The target is a bacterial DUF3783 domain-containing protein.

Target sequence: MDTSPRIYYWGFTPEELLLLDAFLQELSAPQSLVIEPEHAHLTVHEILFSEKKAGEELVPDEKVMLFFNVPAELIQQIMKGAKTRDVPRPIYAMVTKENIAWKFSDLVDHLKKEHEFMQRRFSGRKENGEGH

Starting binder sequence: QDFRRYIASAVFVVMRYVFDDVEDEELFDEFLKLYSVVTNDEEADEEELREKFEELMERVEEIAEEAEEQ

Every structure and binding outcome here comes from prediction, and none from measurement.

## Candidate 1

We begin with F12L+F19Y in the binder's first helix and L32Y in its second. The starting design, our incumbent, has no reliable placement on the target, so its contacts are unknown. The candidate is about level by the score and is not kept. L12 rests on target A93 and M94, Y19 on target K80 and K83, and Y32 on target A72, E73 and Q76, apparently without enough benefit.

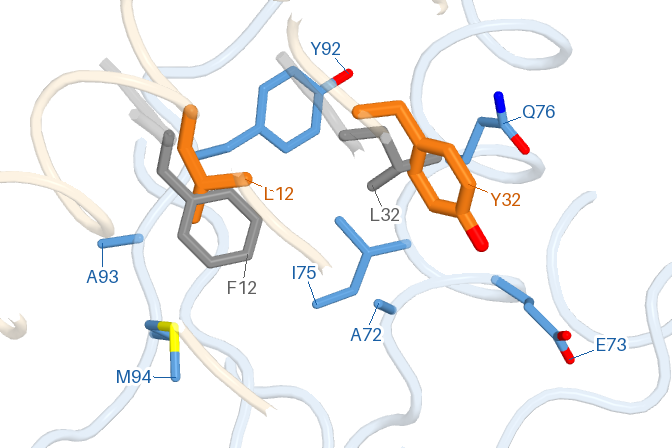
F12L+L32Y near target A72, Q76, A93 and M94, with old side chains gray, new ones orange and target residues blue. In every panel, a dashed line is a polar contact in that particular model; the text follows the consensus of the predictions, so the two can differ.

## Candidate 2

Next, F12W+D20W+F28L+V60L adds two bulky rings to the first helix and a leucine to each of the others. It underperforms in silico. Neither design docks convincingly, so contacts cannot tell us why.

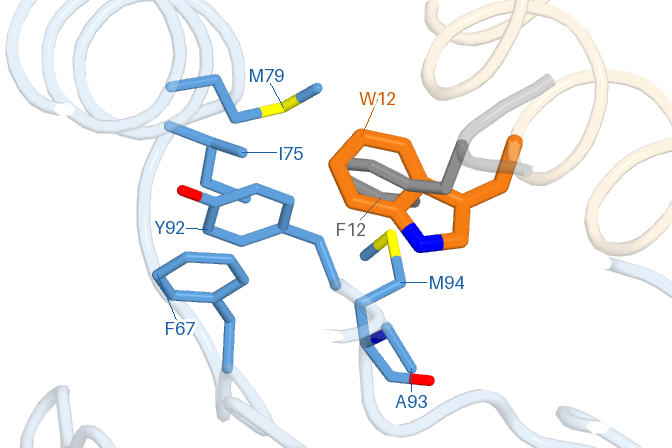
F12W beside target F67, I75, M79 and Y92.

## Candidate 3

F12D+E61K+E68I swaps an aromatic ring for an acid and removes two acids from the third helix. It is predicted to bind worse. The placement stays uncertain, leaving the cause open.

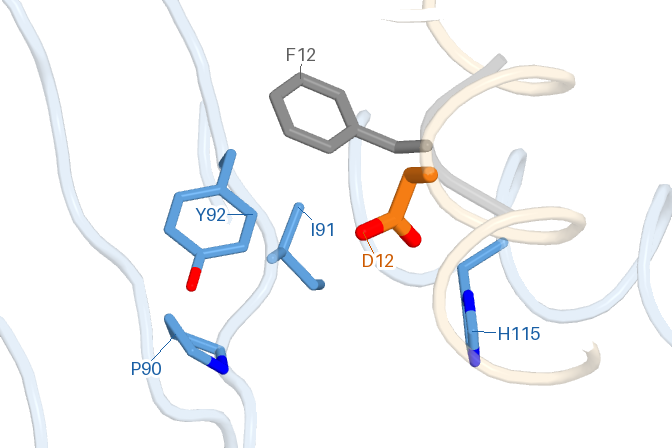
F12D near target P90, Y92 and H115, with the old binder laid onto the new pose.

## Candidate 4

S9E+V13A+R16M+D20M alters only the first helix. The set is predicted to be harmless, without helping. A13 touches target E114, M16 meets target M79 and Y92, and M20 reaches target H115. E9 sits near target E98, where repulsion may offset that packing.

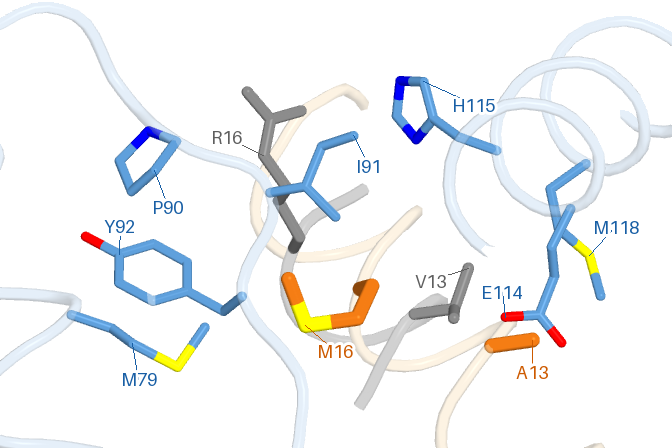
R16M+V13A near target M79, Y92 and E114.

## Candidate 5

R5Q+R16Q+D20E+F28L, still on the starting design, removes two positive charges. It performs about the same in silico. Q16 hydrogen-bonds to the backbone of target Y92, while E20 and L28 lie against target R89 and K80, respectively, with no evident gain.

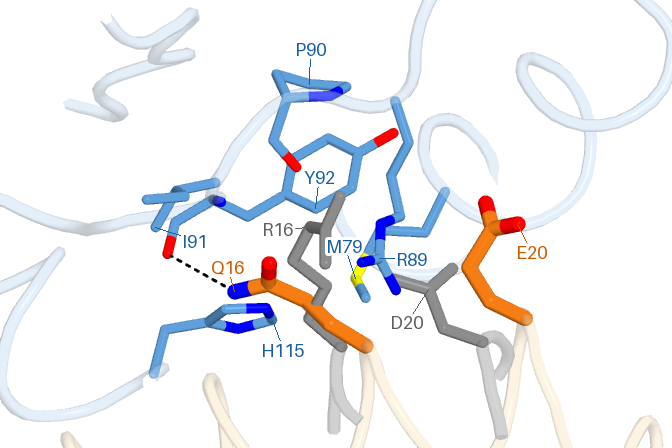
R16Q+D20E beside target R89 and Y92.

## Candidate 6

R5D+V14M+L32Y+Y35F changes the first two helices. It is far superior by the score and becomes the incumbent. D5 forms a salt bridge with target K97, and M14 reaches target M118 and F122. Y32 covers target A72, E73 and Q76, while F35 settles against target A72, I75 and M94.

Plausibly, the longer methionine and the ring without a hydroxyl suit these greasy surfaces, and the acid suits the lysine. We cannot credit any one mutation, and Y32 makes the same contacts in candidate 1 without a gain.

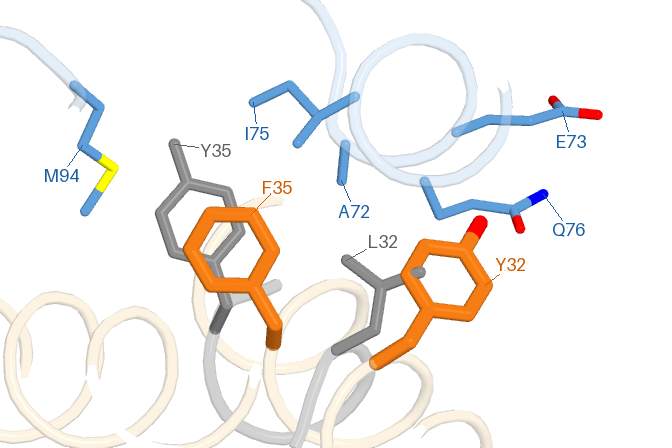
L32Y+Y35F against target A72, I75, Q76 and M94.

## Candidate 7

Now consider R16W+D20Y+Y32V+Q70T. R16 and D20 form salt bridges with target E114 and R89, respectively, Y32 spans target A72, E73 and Q76, and Q70 has no lasting partner. The candidate is predicted to bind much worse. Both new rings find target R89 and Y92, but the salt bridges disappear and V32 reaches only target Q76. Extra bulk seemingly fails to repay those losses.

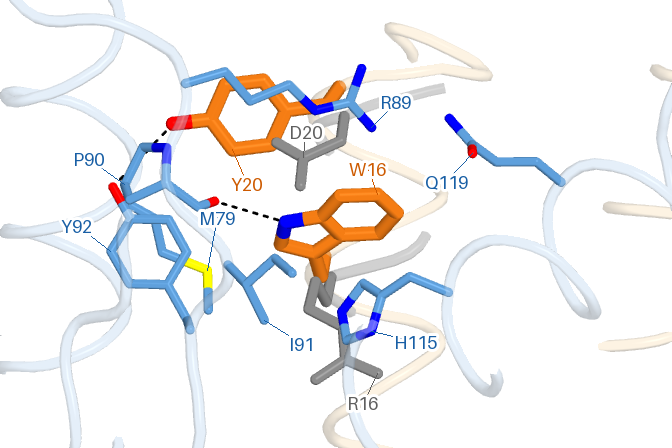
R16W+D20Y near target R89, Y92 and H115.

## Candidate 8

Y17F+D29W+S36G+T39I changes a tyrosine on target M118 and F122, an acid paired with target K80, and two residues grazing target A72. It underperforms badly in silico. The binder shifts, W29 lands on target A72, E73 and Q76, and the salt bridges to target K80 and K97 go. The large tryptophan may be forcing a different fit.

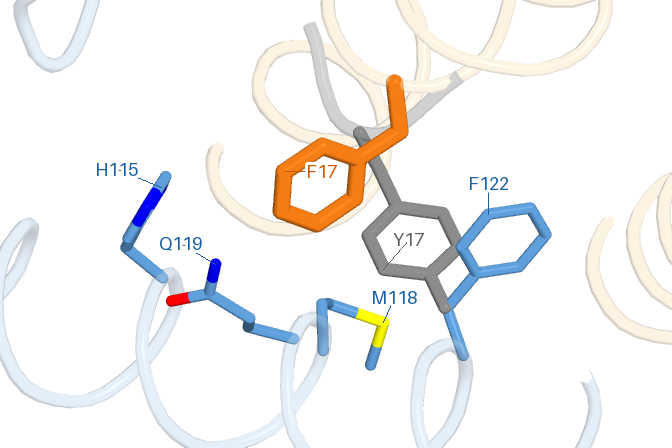
Y17F among target H115, M118, Q119 and F122.

## Candidate 9

Take F12L+F19Y+K33E. F12 sits among target F67, I75, Y92, A93 and M94, F19 lies on target M79, K80 and K83, and K33 makes no stable contact. The set is predicted to be helpful, giving us a new incumbent. L12 exchanges target F67 and I75 for M79, and Y19 gains a backbone hydrogen bond with target K83.

Leucine may fit this hydrophobic patch more comfortably. Yet F12L+F19Y brings no gain in candidate 1, so the surrounding sequence, perhaps including E33, seems to matter.

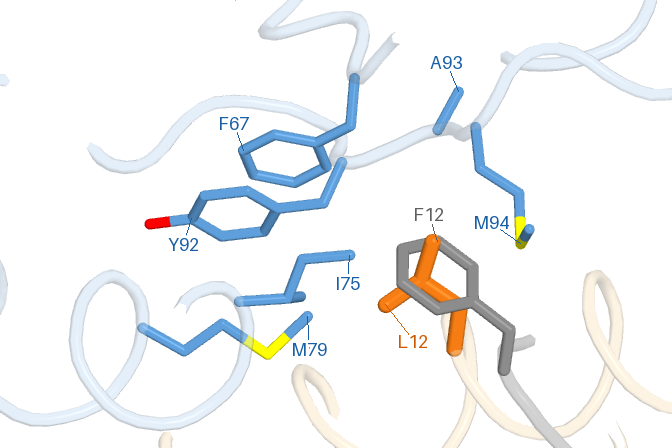
F12L among target F67, I75, M79, Y92 and M94.

## Candidate 10

L12F+M14V+Y32N+F35Y restores three starting residues and shortens a fourth. At stake are the contacts of L12 and F35 around target M94, M14 on target M118 and F122, and Y32 on target A72, E73 and Q76. The result is far inferior by the score. V14 only brushes its partners, and N32 retains just target Q76, albeit with a hydrogen bond. Lost reach is a likely cause.

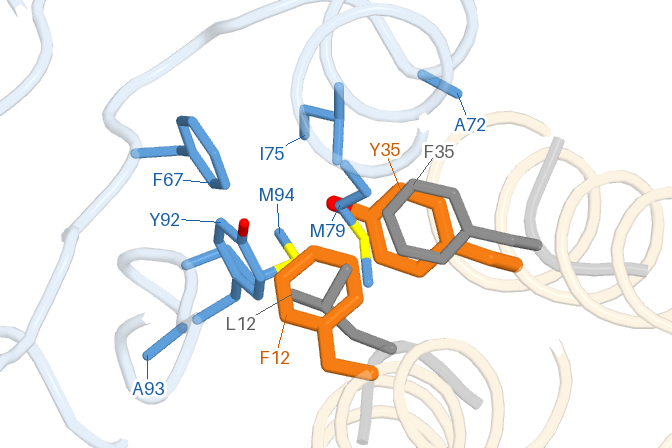
L12F+F35Y near target F67, A72, I75 and M94.

## Candidate 11

Y19N+Y32F+F35Y+V60A alters the ring on target K80 and K83, both rings around target A72, and a valine on target F122. Predicted binding is worse. Positions 32, 35 and 60 keep their partners, while N19 makes hydrogen bonds but loses the ring's packing. That loss may be responsible, as may a hydroxyl near target I75 and M94.

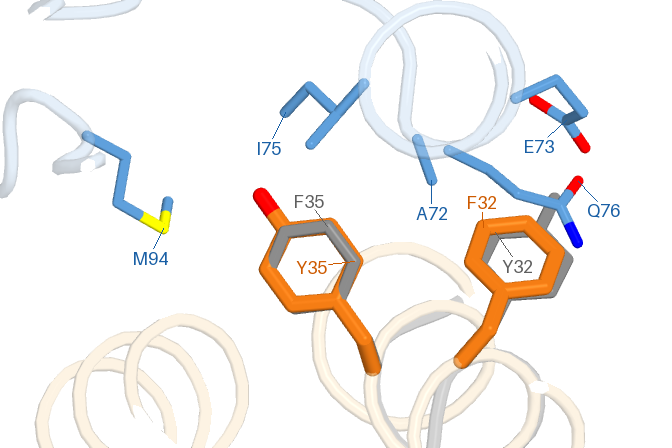
Y32F+F35Y beside target A72, I75, Q76 and M94.

## Candidate 12

In Q1E+E23I+E65L, the outgoing Q1 has a backbone hydrogen bond with target E98, E23 skims target K83, and E65 has no regular partner. The mutations are predicted to be harmful. E1 loses its contact, and binder E25 stops packing against target K80. Both losses may be incidental; I23 and L65 scarcely reach the target, perhaps leaving greasy surface exposed.

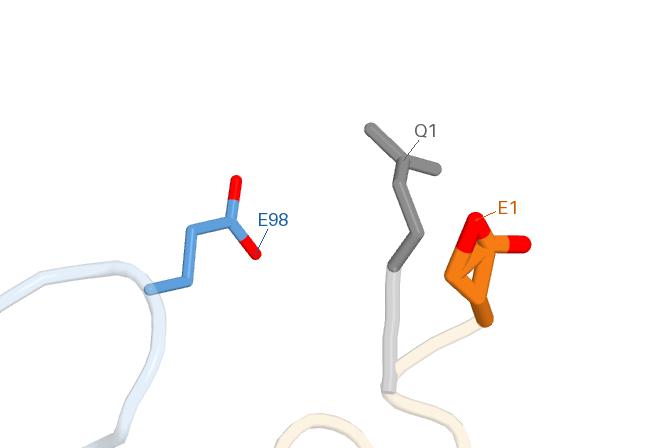
Q1E beside target E98.

## Candidate 13

With S9R+R16S+V60A, we replace a serine grazing target T96, an arginine hydrogen-bonded to target P90 and H115, and the valine on target F122. The candidate ties by the score, so the incumbent stays. R9 leans on target T96, S16 hydrogen-bonds to target R89, and A60 keeps its partner. New salt bridges from binder D21 and E23 may help compensate for the missing arginine.

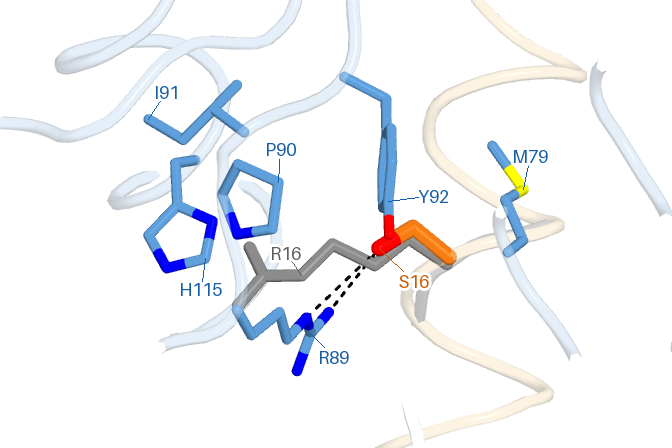
R16S near target R89, P90, Y92 and H115.

## Candidate 14

D2E+M15Q+D29Y affects a light touch on target K97, methionine packing on target Q76 and M79, and a salt bridge to target K80. It is predicted to bind far worse. No dependable pose remains. Making position 15 polar or removing the charge at 29 could each be costly.

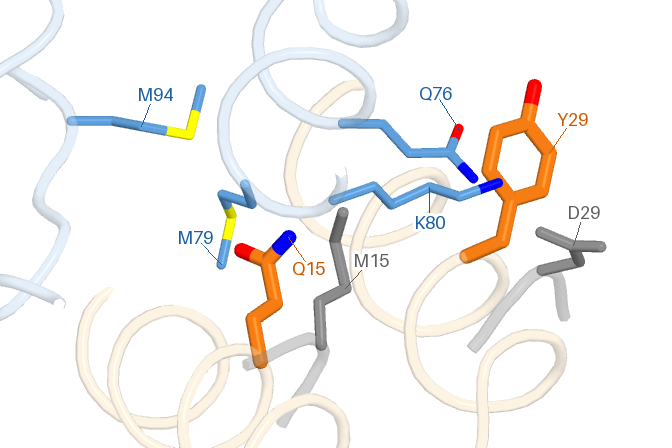
M15Q+D29Y near target Q76, M79 and K80.

## Candidate 15

Q1K+D5E+E23D changes residues hydrogen-bonded to target E98 and K97, plus one brushing target K83. It is predicted to be harmless but is not carried forward. K1 loses its contact, while E5 keeps the backbone bond to target K97 but approaches the like-charged E98. A salt bridge from D23 to target K83 may balance these costs.

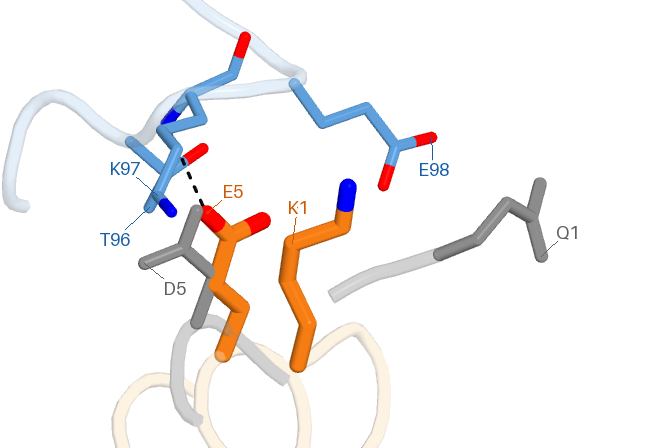
D5E+Q1K beside target T96, K97 and E98.

## Candidate 16

Next comes M15L+Y17W+Y19A+E61M. M15 contacts target Q76 and M79, Y17 rests on target F122, Y19 covers target K80 and K83, and E61 pairs with target R121. The candidate underperforms severely in silico and can no longer be placed reliably. Losing a ring and a salt bridge while reshaping two packing residues probably disrupts too much.

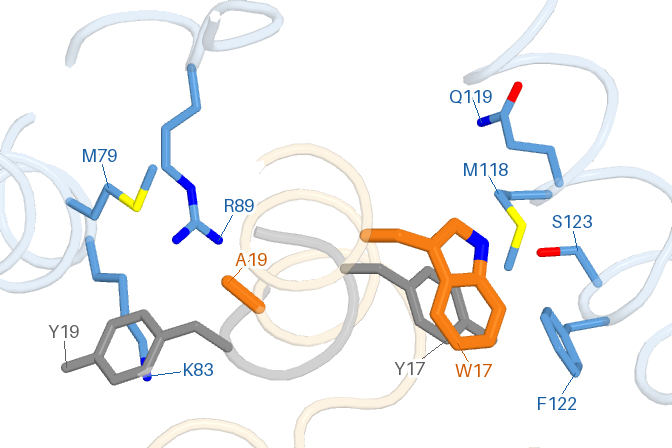
Y17W+Y19A near target M79, K83, M118 and F122.

## Candidate 17

In D2N+D20F+E23D+A64Q, the old D20 pairs with target R89, A64 rests on target F122, and D2 and E23 graze target lysines. Predicted binding is essentially unchanged, and the incumbent holds. F20 lies against target A82, K83 and R89, while binder D21 takes over the salt bridge and D23 pairs with target K83. Neighboring acids can apparently cover for one another.

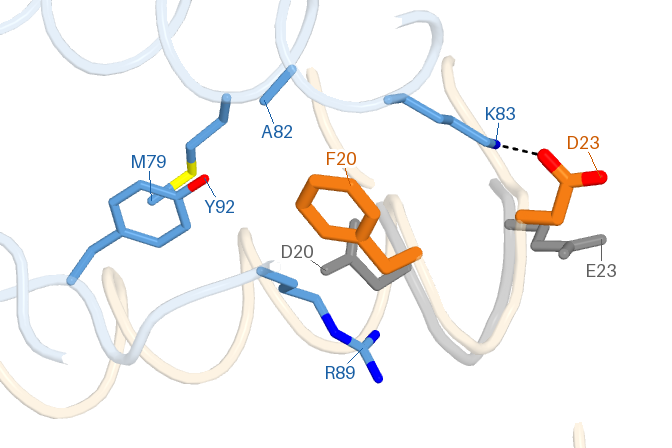
D20F+E23D near target A82, K83 and R89.

## Candidate 18

L12M+M15L+D20N swaps two hydrophobic residues that share target M79 and neutralizes the acid facing target R89. It is predicted to be very harmful, and no trustworthy pose survives. Since candidate 17 tolerates losing D20, suspicion falls on positions 12 and 15, where shape may matter as much as hydrophobicity.

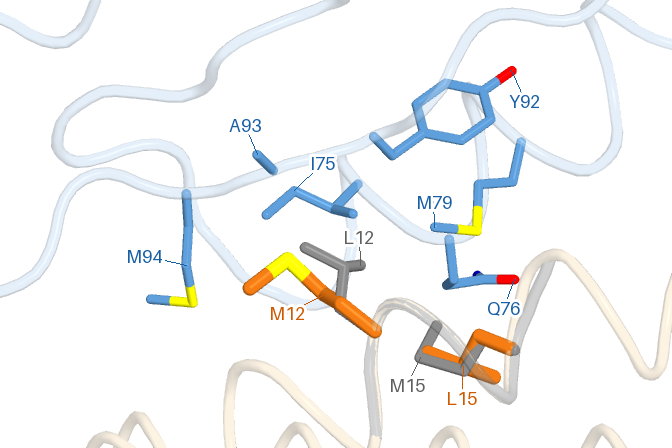
L12M+M15L near target Q76, M79 and M94, with the variant laid onto the earlier design's pose.

## Candidate 19

Y32R+V60K+E68Y replaces the ring on target A72, E73 and Q76, the valine on target F122, and an acid against target R125 and K126. By the score it is far inferior, and its placement becomes uncertain. Added positive charge may sit poorly near the target's lysines and arginines, besides disturbing the packing.

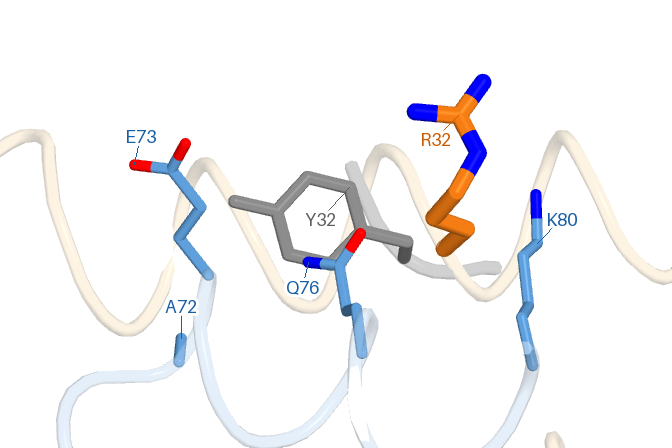
Y32R beside target A72, E73, Q76 and K80.

## What this target wants

The best design is candidate 9, predicted to bind far better than the start, with a confidently modelled interface. It carries R5D+F12L+V14M+F19Y+L32Y+K33E+Y35F.

Final binder sequence: QDFRDYIASAVLVMMRYVYDDVEDEELFDEFYELFSVVTNDEEADEEELREKFEELMERVEEIAEEAEEQ

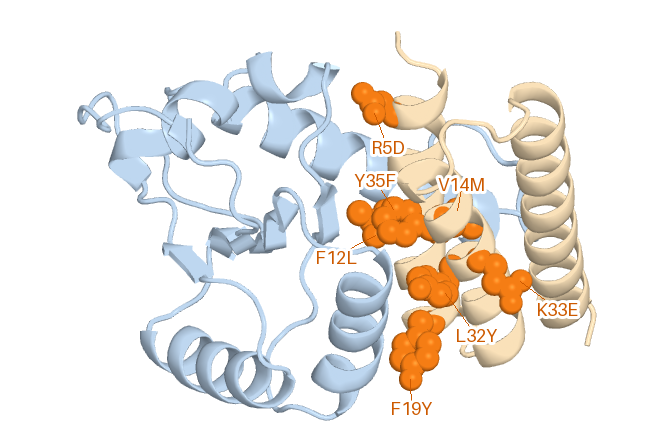
The final complex, with the target pale blue, the binder pale orange and side chains that differ from the start as orange spheres.

Because mutations always arrive in groups, each positional preference is an inference. The predictions favor a hydrophobic center: leucine at binder position 12, methionine at 15 and phenylalanine at 35, together covering target I75, M79, Y92 and M94. They favor methionine at 14 to reach target M118 and F122, tyrosine at 19 along target K80 and K83, and tyrosine at 32 across target A72, E73 and Q76. Around this center, binder acids at 25 and 29 pair with target K80, and another at 61 with target R121.

Binder positions 9, 16 and 20 accept some variation, and 60 accepts alanine. The predictions disfavor replacing M15, removing the rings at 19 or 32, restoring the hydroxyl at 35, or trading the acid at 29 for an aromatic residue.